The target was large ribosomal subunit protein bL21: MYAIVKTGGKQYKVAEGDFVKVEKIEGEPGSSVALTPILLVDGADVTTKAADLAKVSVTAEIVEAVKGPKIKILKYKNKTGYKKRQGHRQQLTVLKITGIK

The starting antibody Fv, numbered sequentially along each chain, was: VH: QVQLVQSGAEVKKPGASVKVSCKASGYTFTSKLMNWVRQATGQGLEWMGWILLASPLTGYAQKFQGRVTMTRNTSISTAYMELSSLRSEDTAVYYCARLAMFYYDEHDDYWGQGTTVTVSS VL: QSVLTQPPSVSAAPGQKVTISCSGSSSNIGDNGVSWYQQLPGTAPKLLIYDDDDRASGIPDRFSGSKSGTSATLGITGLQTGDEADYYCGTLEIGKELPAVFGGGTKLTVL

Backbone model:
């Protein structure tokens, strides 16, 4: 059984016990968060209707905050000395999926 | 200053268990993962698992699943690693560590001094 | 067998430069910051580099890190006899269990 959840404008395939790296979520390590399911798959059964998904609970626990890959390409948009931030990294959160029910 | 101080060396027979302690000071104990890493003589570093000190969540290496238990006592800022059904290949130095690779804004690692566990007949 | 691959040994004369490679995959080196460690005989590992190319506190700038794709490199210039040690790369692997994964280690000899 797995769900597709949406958080931070992105979608993630999750199953209970998975560690997933998602867009930053505020909270301390050990905090519980709820994730919004947009699809549930249980063997041959696929749940897509909003009324049915409202009964589905996806829970996770914050493990840590991490950085994504560094953006190392320097970009000049207007040739006026403007620089993109070198070494910028997207802030991410590692979650453990603790339940889908 | 952050310090991790481990319990002393242990000598065990095959089939026994060992429990190594790691006392932390100099930071908020519950805010970080505690990792356990071992190293046999002349060998590389082997990750065993971690415990999230704020919650009893753990992640164990597949090799140790079923033999390792990681716990903590937050009131005395101490983490524990227990390895059961010991074999001669479990002879190693065991480290607790706070690893910067797990954190967004960490500049440094902190390692315990190591605990030598010898498993012999 | 290590998840990350390093050469077993490298050597150079004092004052020279060496590089140590670390090869992995998209799920470890590709997606996560790489750390480098120095281990002197009889001591715990010491962090040199974190987040691919940032130096830990008190590490001189003759130690450098870089990453390209799924490979990372530690560079050491101005070699000193005190640099003779074992060197490890390490990073996270995202998925089941969230492990720290290490290279097999590289023994640096300063001749």
């Amino acid at each position: 059984m797995y769900a597709i959840v949406k958080t931070g404008g992105k979608q993630y395939k999750v199953a209970e016990g998975d560690f997933v790296k998602v867009e930053k979520i505020e909270g301390e390590p050990g905090s519980s968060v709820a994730l919004t399911p947009i699809l549930l798959v249980d063997g041959a059964d696929v749940t897509t209707k909003a009324a049915d998904l409202a009964k589905v609970s996806v829970t996770a626990e914050i493990v840590e905050a991490v950085k994504g890959p560094k953006i190392k390409i320097l970009k000049y948009k207007n040739k006026t000395g403007y620089k993109k931030r070198q070494g910028h990294r997207q802030q991410l959160t590692v979650l453990k999926i603790t339940g889908i029910k | 200053q952050v310090q991790l101080v481990q319990s002393g060396a242990e000598v065990k027979k095959p089939g026994a268990s060992v429990k190594v302690s790691c006392k932390a000071s100099g930071y908020t104990f519950t805010s970080k993962l505690m990792n356990w890493v071992r190293q046999a003589t002349g060998q590389g570093l082997e990750w065993m698992g971690w415990i999230l000190l704020a919650s009893p969540l753990t992640g164990y290496a597949q090799k140790f699943q079923g033999r390792v238990t990681m716990t903590r006592n937050t009131s005395i800022s101490t983490a524990y690693m227990e390895l059961s059904s010991l074999r001669s290949e479990d002879t190693a130095v065991y480290y607790c560590a706070r690893l910067a690779m797990f954190y967004y804004d960490e500049h440094d690692d902190y390692w315990g001094q190591g605990t030598t566990v010898t498993v012999s007949s | 067998q290590s998840v990350l691959t390093q050469p077993p040994s490298v050597s150079a004369a004092p004052g020279q430069k060496v590089t140590i490679s670390c090869s992995g995959s998209s799920s470890n080196i590709g997606d996560n910051g790489v750390s480098w460690y120095q281990q002197l005989p009889g001591t715990a590992p010491k962090l040199l580099i974190y987040d691919d190319d940032d130096r830990a506190s008190g590490i001189p700038d003759r130690f450098s890190g870089s990453k390209s794709g799924t490979s990372a490199t530690l560079g050491i210039t101005g070699l000193q006899t005190g640099d003779e040690a074992d060197y490890y790369c390490g990073t996270l692997e995202i998925g089941k269990e969230l492990p720290a994964v290490f290279g097999g280690g590289t023994k640096l000899t300063v001749l």

All structures and effects on binding described here were computed predictions, not measurements.

## Round 1: Heavy-chain L52F

Binding after heavy-chain L52F was predicted to be weaker than with the starting design, which remained the baseline. The leucine, in CDR-H2, had rested against P29 in a target loop. With phenylalanine, the antibody could not be placed reliably on the target. Both side chains are hydrophobic, so the larger, flatter ring may have been a poor fit.

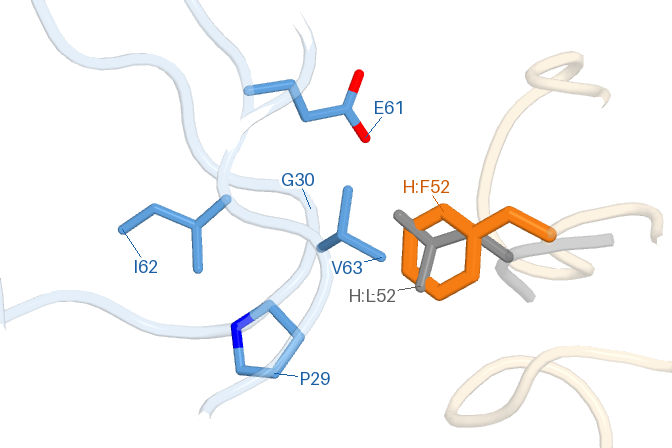
Heavy-chain L52F, with the old side chain in gray, the new one in orange and target residues including P29, E61 and V63 in blue. The close-ups each come from a single predicted structure, whose polar contacts are dashed; the text counts only contacts that most of the models share.

## Round 2: Heavy-chain L52D

Heavy-chain L52D was computed to be a probable impairment and was dropped. Aspartate replaced the nonpolar partner of target P29 with a charge, and again no dependable binding pose emerged. Together, the swaps at this position suggested that both the shape and the hydrophobicity of leucine mattered.

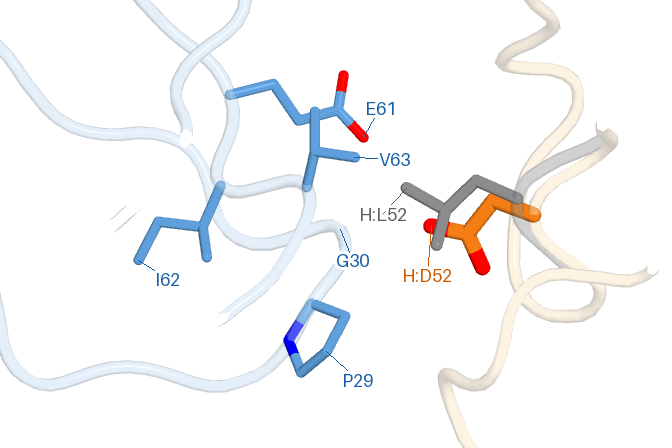
Heavy-chain L52D laid onto the earlier design's pose, with target P29, E61 and V63.

## Round 3: Heavy-chain Y104F

The predicted outcome for heavy-chain Y104F, compared with the baseline, was a wash, so tyrosine stayed. This CDR-H3 residue had lain against target A65, V66, K67 and Q91. Phenylalanine preserved that packing and the backbone hydrogen bond with A65 but, lacking a hydroxyl, lost the hydrogen bond to Q91. Elsewhere, heavy-chain L33 gained packing against target E64, and light-chain D51 against target R89. The hydroxyl appeared dispensable.

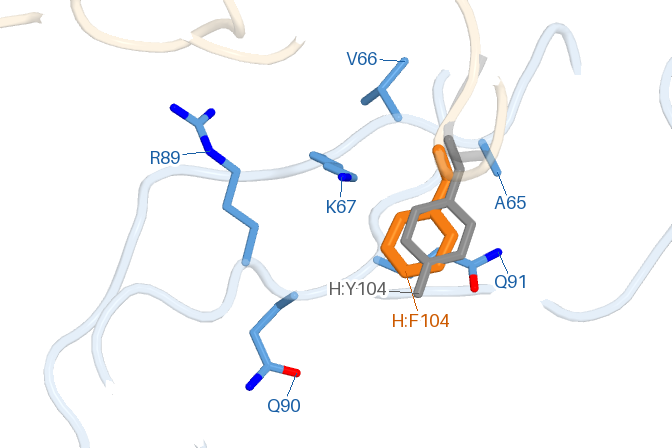
Heavy-chain Y104F with target A65, V66, K67 and Q91.

## Round 4: Heavy-chain F102G

The heavy-chain F102G variant was expected to bind more tightly than the baseline, and it took over that role. The CDR-H3 phenylalanine had leaned on target E64, whereas glycine formed a backbone-to-backbone hydrogen bond with target K67. Glycine permits backbone angles that other residues resist, which may have let the loop reach this bond.

Other contacts shifted too. Heavy-chain L52 replaced heavy-chain L33 against target V63, heavy-chain Y103 met target V66, and light-chain D51 gained packing against target R89. Light-chain D54 lost its salt bridge to target K70.

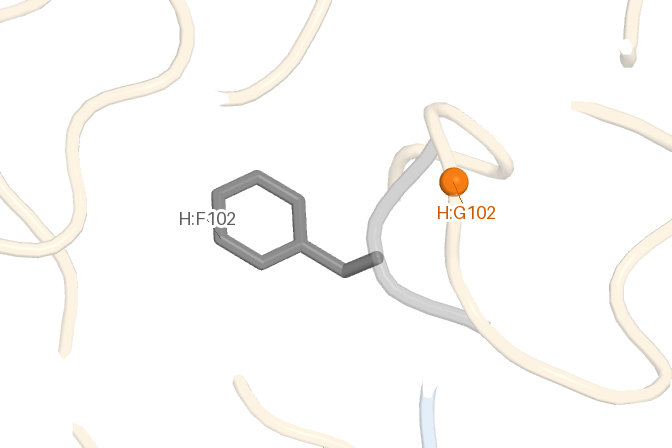
Heavy-chain F102G, with the old binder laid onto the new pose and no target residue near enough to draw.

## Round 5: Light-chain Y50F

When light-chain Y50F went into the binder, predicted affinity held, and the baseline was unchanged. This framework tyrosine had only grazed target K67, and phenylalanine made no consistent contact. Removing a hydroxyl at the edge of the interface seemed to matter little.

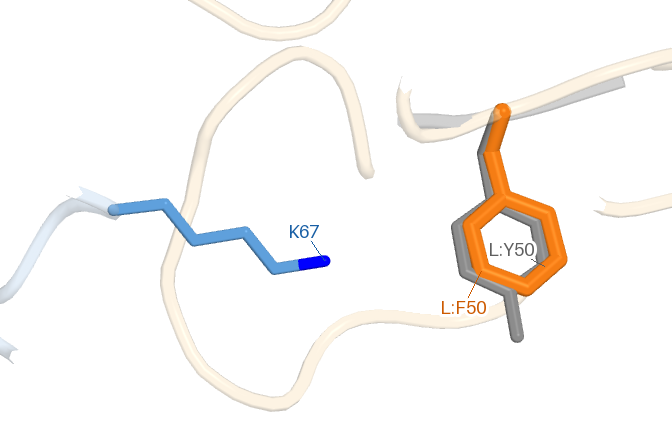
Light-chain Y50F with target K67.

## Round 6: Heavy-chain L57W

Modelled binding after heavy-chain L57W was weaker, and the swap was discarded. In the baseline, this CDR-H2 leucine lay against target K96, a residue whose long hydrocarbon stem can offer nonpolar contact. The tryptophan variant had no trustworthy pose. Its bulky ring system may have crowded the site, although no particular clash could be identified.

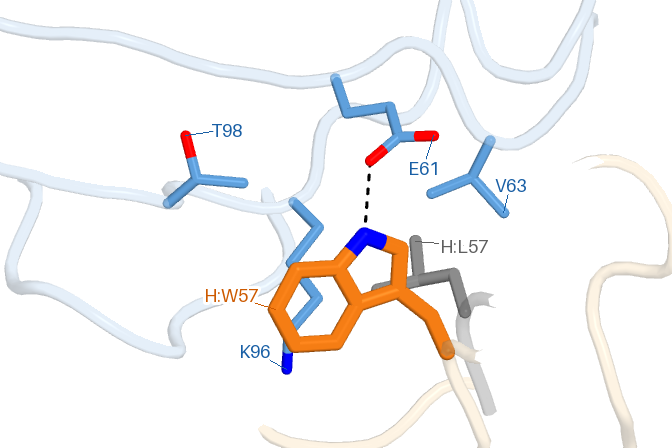
Heavy-chain L57W with target E61, V63, K96 and T98.

## Round 7: Heavy-chain L33F

Heavy-chain L33F came out of the prediction as a probable impairment, so leucine was retained. This CDR-H1 residue had been only brushing target V63 and E64. A larger side chain can sometimes close such a gap, but phenylalanine left the whole binding pose uncertain. There may have been too little room for a rigid ring.

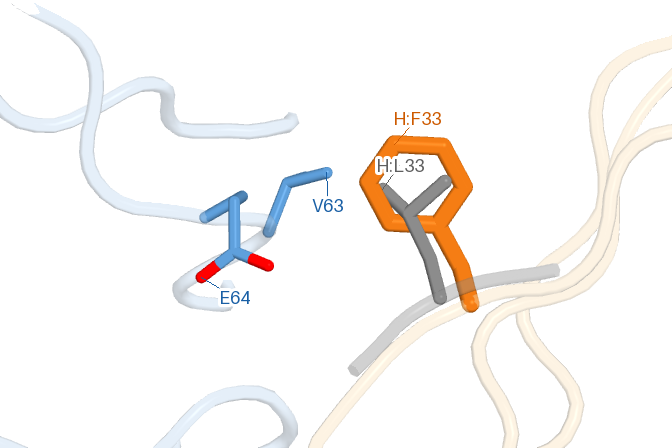
Heavy-chain L33F with target V63 and E64.

## Round 8: Heavy-chain L53P

Against the baseline, the computed outcome for heavy-chain L53P was a gain, and it was carried forward with F102G. Neither leucine nor proline at this CDR-H2 position touched the target consistently, although heavy-chain L33 regained its packing against target V63. Direct contacts at the swapped position did not explain the result. Proline restricts the backbone and may have steadied the loop beside heavy-chain L52.

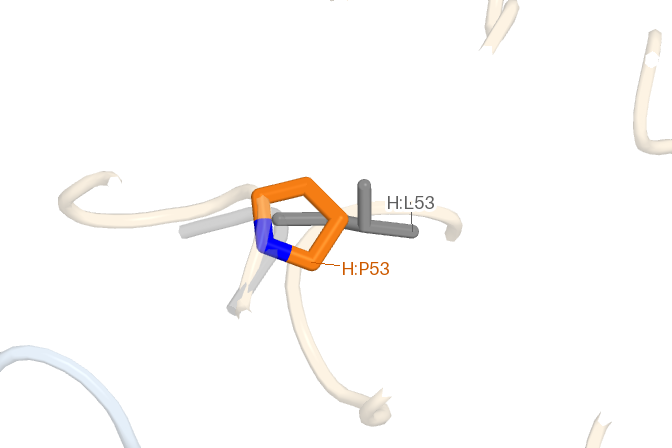
Heavy-chain L53P, with no target residue close enough to show.

## Round 9: Heavy-chain Y103P

The heavy-chain Y103P variant was expected to bind about as well as the baseline and was not adopted. The CDR-H3 tyrosine had pressed against target E64 and V66, while proline only skimmed E64, A65 and V66. New packing of heavy-chain L33 against target E64, and of light-chain I94 against target F19, may have offset the loss.

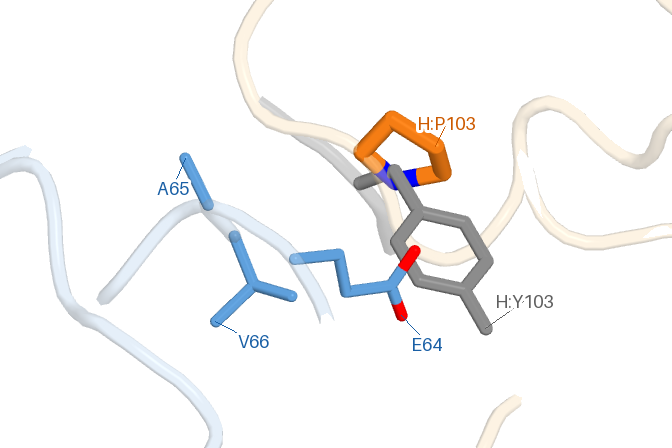
Heavy-chain Y103P with target E64, A65 and V66.

## Round 10: Heavy-chain L57G

With heavy-chain L57G in the binder, predicted affinity fell, and the baseline stood. The leucine had been in contact with target E61 and K96, and glycine, with no side chain, held neither. Since tryptophan had also fared worse, this position appeared to need a medium-sized side chain that could reach the surface without crowding it.

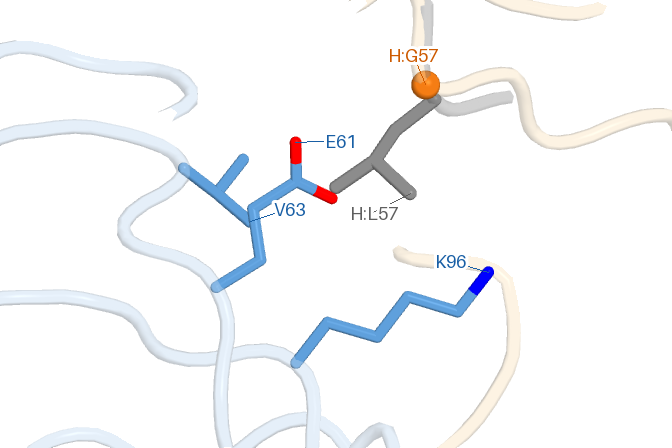
Heavy-chain L57G with target E61, V63 and K96.

## Round 11: Light-chain D54E

Binding after light-chain D54E was predicted to be about the same, so aspartate stayed. By this point, the CDR-L2 aspartate had recovered its salt bridge with target K70. Glutamate carried the same charge on a longer arm but found no lasting partner. That bridge probably contributed little, perhaps because the loop offered K70 other acidic residues.

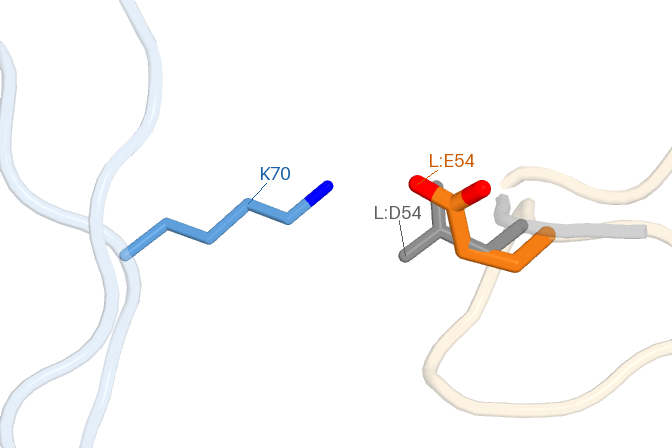
Light-chain D54E with target K70.

## Round 12: Heavy-chain Y104S

Heavy-chain Y104S was modelled as a probable improvement and joined the baseline. Serine gave up the tyrosine's backbone hydrogen bond with target A65 and its packing against A65, V66, K67 and Q91, keeping only glancing contact with A65 through K67.

The gains appeared next door. Heavy-chain Y103 left target E64, settled against target K67 and P69, and took over the backbone-to-backbone bond with K67 from heavy-chain G102. Light-chain D51 lost its packing against K67. Removing the large ring apparently let CDR-H3 sit differently along the target, which could explain how a residue lost contact while the design improved.

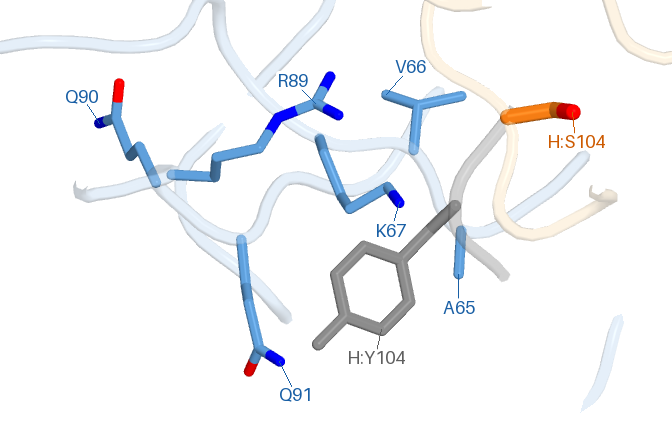
Heavy-chain Y104S with target A65, V66, K67 and Q91.

## Round 13: Light-chain P99L

The predicted binding outcome for light-chain P99L was a gain over the baseline, and the swap was kept. Neither residue at this CDR-L3 position had a persistent target contact. Nearby, light-chain I94 gained packing against target F19, while heavy-chain Y103 and light-chain D51 lost theirs against target R89. Releasing the proline's constraint may have let CDR-L3 fit better around F19, but the evidence was indirect.

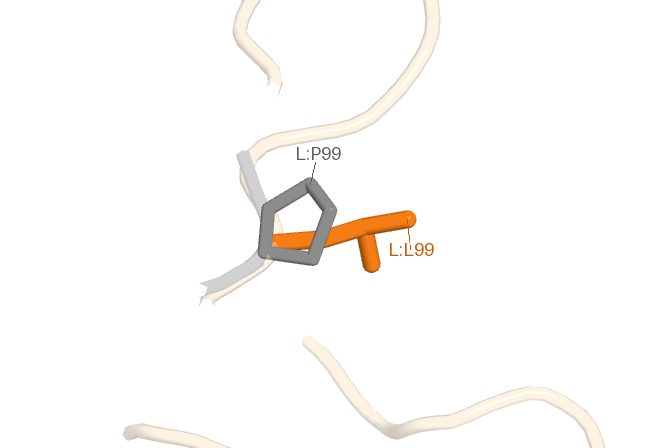
Light-chain P99L, with no target residue within drawing range.

## Round 14: Heavy-chain Y103R

The heavy-chain Y103R variant was expected to bind about as tightly as the baseline, so tyrosine remained. Arginine exchanged the tyrosine's backbone bond with target K67 and contact with P69 for packing and a salt bridge with target E64.

Heavy-chain G102 again paired with the backbone of target K67, and heavy-chain S104 moved its backbone bond from K67 to A65. Heavy-chain L33 also reached target E64, while light-chain D51 lost its salt bridge to target R89. The new charge pair thus came within a wider rearrangement whose gains and losses seemed to cancel.

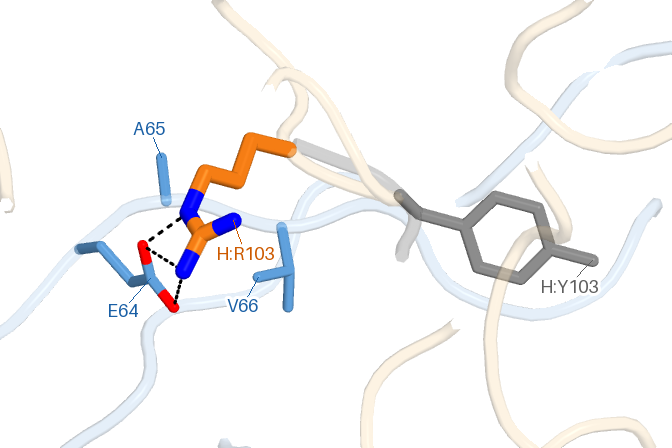
Heavy-chain Y103R with target E64, A65 and V66, the old binder laid onto the new pose.

## Round 15: Heavy-chain D105N

When heavy-chain D105N was introduced, computed affinity held roughly level, and the swap was set aside. The CDR-H3 aspartate had made only faint contact with target A65 and K67. Asparagine, a neutral residue that can donate hydrogen bonds, formed one to the backbone of A65. Such bonds compete with water, which may be why this one brought no clear benefit.

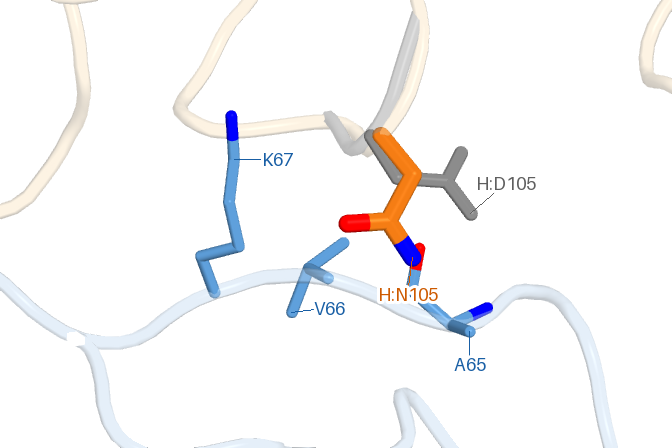
Heavy-chain D105N with target A65, V66 and K67.

## Round 16: Heavy-chain S104D

Binding after heavy-chain S104D was predicted to be weaker, and serine was kept. In the baseline, the serine's backbone was hydrogen-bonded to target K67. Aspartate made no stable contact, and heavy-chain Y103 lost its own backbone bond with K67. Since tyrosine, phenylalanine and serine had all been accommodated here, charge was a likelier cause than size.

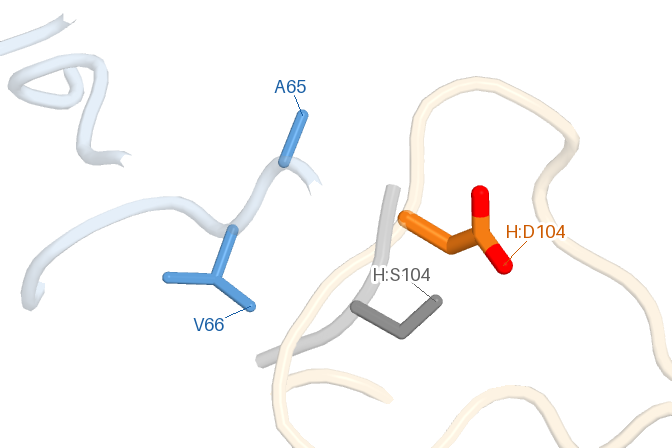
Heavy-chain S104D with target A65 and V66.

## What the predictions favored

The best design combined heavy-chain L53P + F102G + Y104S with light-chain P99L. It was predicted to bind far better than the starting design, with a confidently modelled interface.

Its sequence was: VH: QVQLVQSGAEVKKPGASVKVSCKASGYTFTSKLMNWVRQATGQGLEWMGWILPASPLTGYAQKFQGRVTMTRNTSISTAYMELSSLRSEDTAVYYCARLAMGYSDEHDDYWGQGTTVTVSS VL: QSVLTQPPSVSAAPGQKVTISCSGSSSNIGDNGVSWYQQLPGTAPKLLIYDDDDRASGIPDRFSGSKSGTSATLGITGLQTGDEADYYCGTLEIGKELLAVFGGGTKLTVL

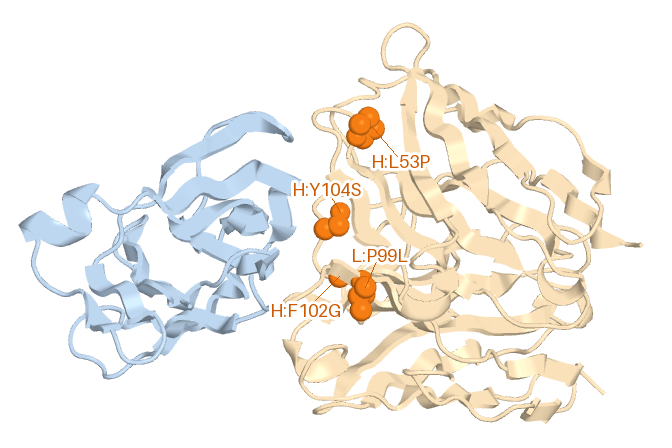
The final complex, with the target in pale blue, the binder in pale orange and side chains that differ from the start as orange spheres.

The predictions favored medium-sized aliphatic side chains at heavy-chain positions 33, 52 and 57. L33 met target V63, L52 met P29, and L57 met E61 and K96. Aromatic replacements fared worse at each, as did an acid at 52 and glycine at 57.

In CDR-H3, they favored backbone bonding to target K67, with glycine at heavy-chain 102 and a small, neutral serine at 104, where aspartate was best avoided. Heavy-chain Y103 lay against target P69, although arginine served about as well, as had proline in an earlier baseline. Away from direct contact, proline was preferred at heavy-chain 53 and leucine at light-chain 99, probably through their effects on loop shape.

The acidic light-chain residues D51, D53 and D54 faced the target's basic patch of K67, K70 and R89, though the D54 bridge appeared expendable. Target F19 was met by hydrophobic heavy-chain W50 and light-chain I94 and L98, and by the backbone of light-chain G95. Hydrogen bonds linked heavy-chain S55 to target E61, and light-chain D31 and N32 to target K21. Apart from D54, these binder positions were never swapped, so the case for keeping their chemistry rested on the modelled contacts alone.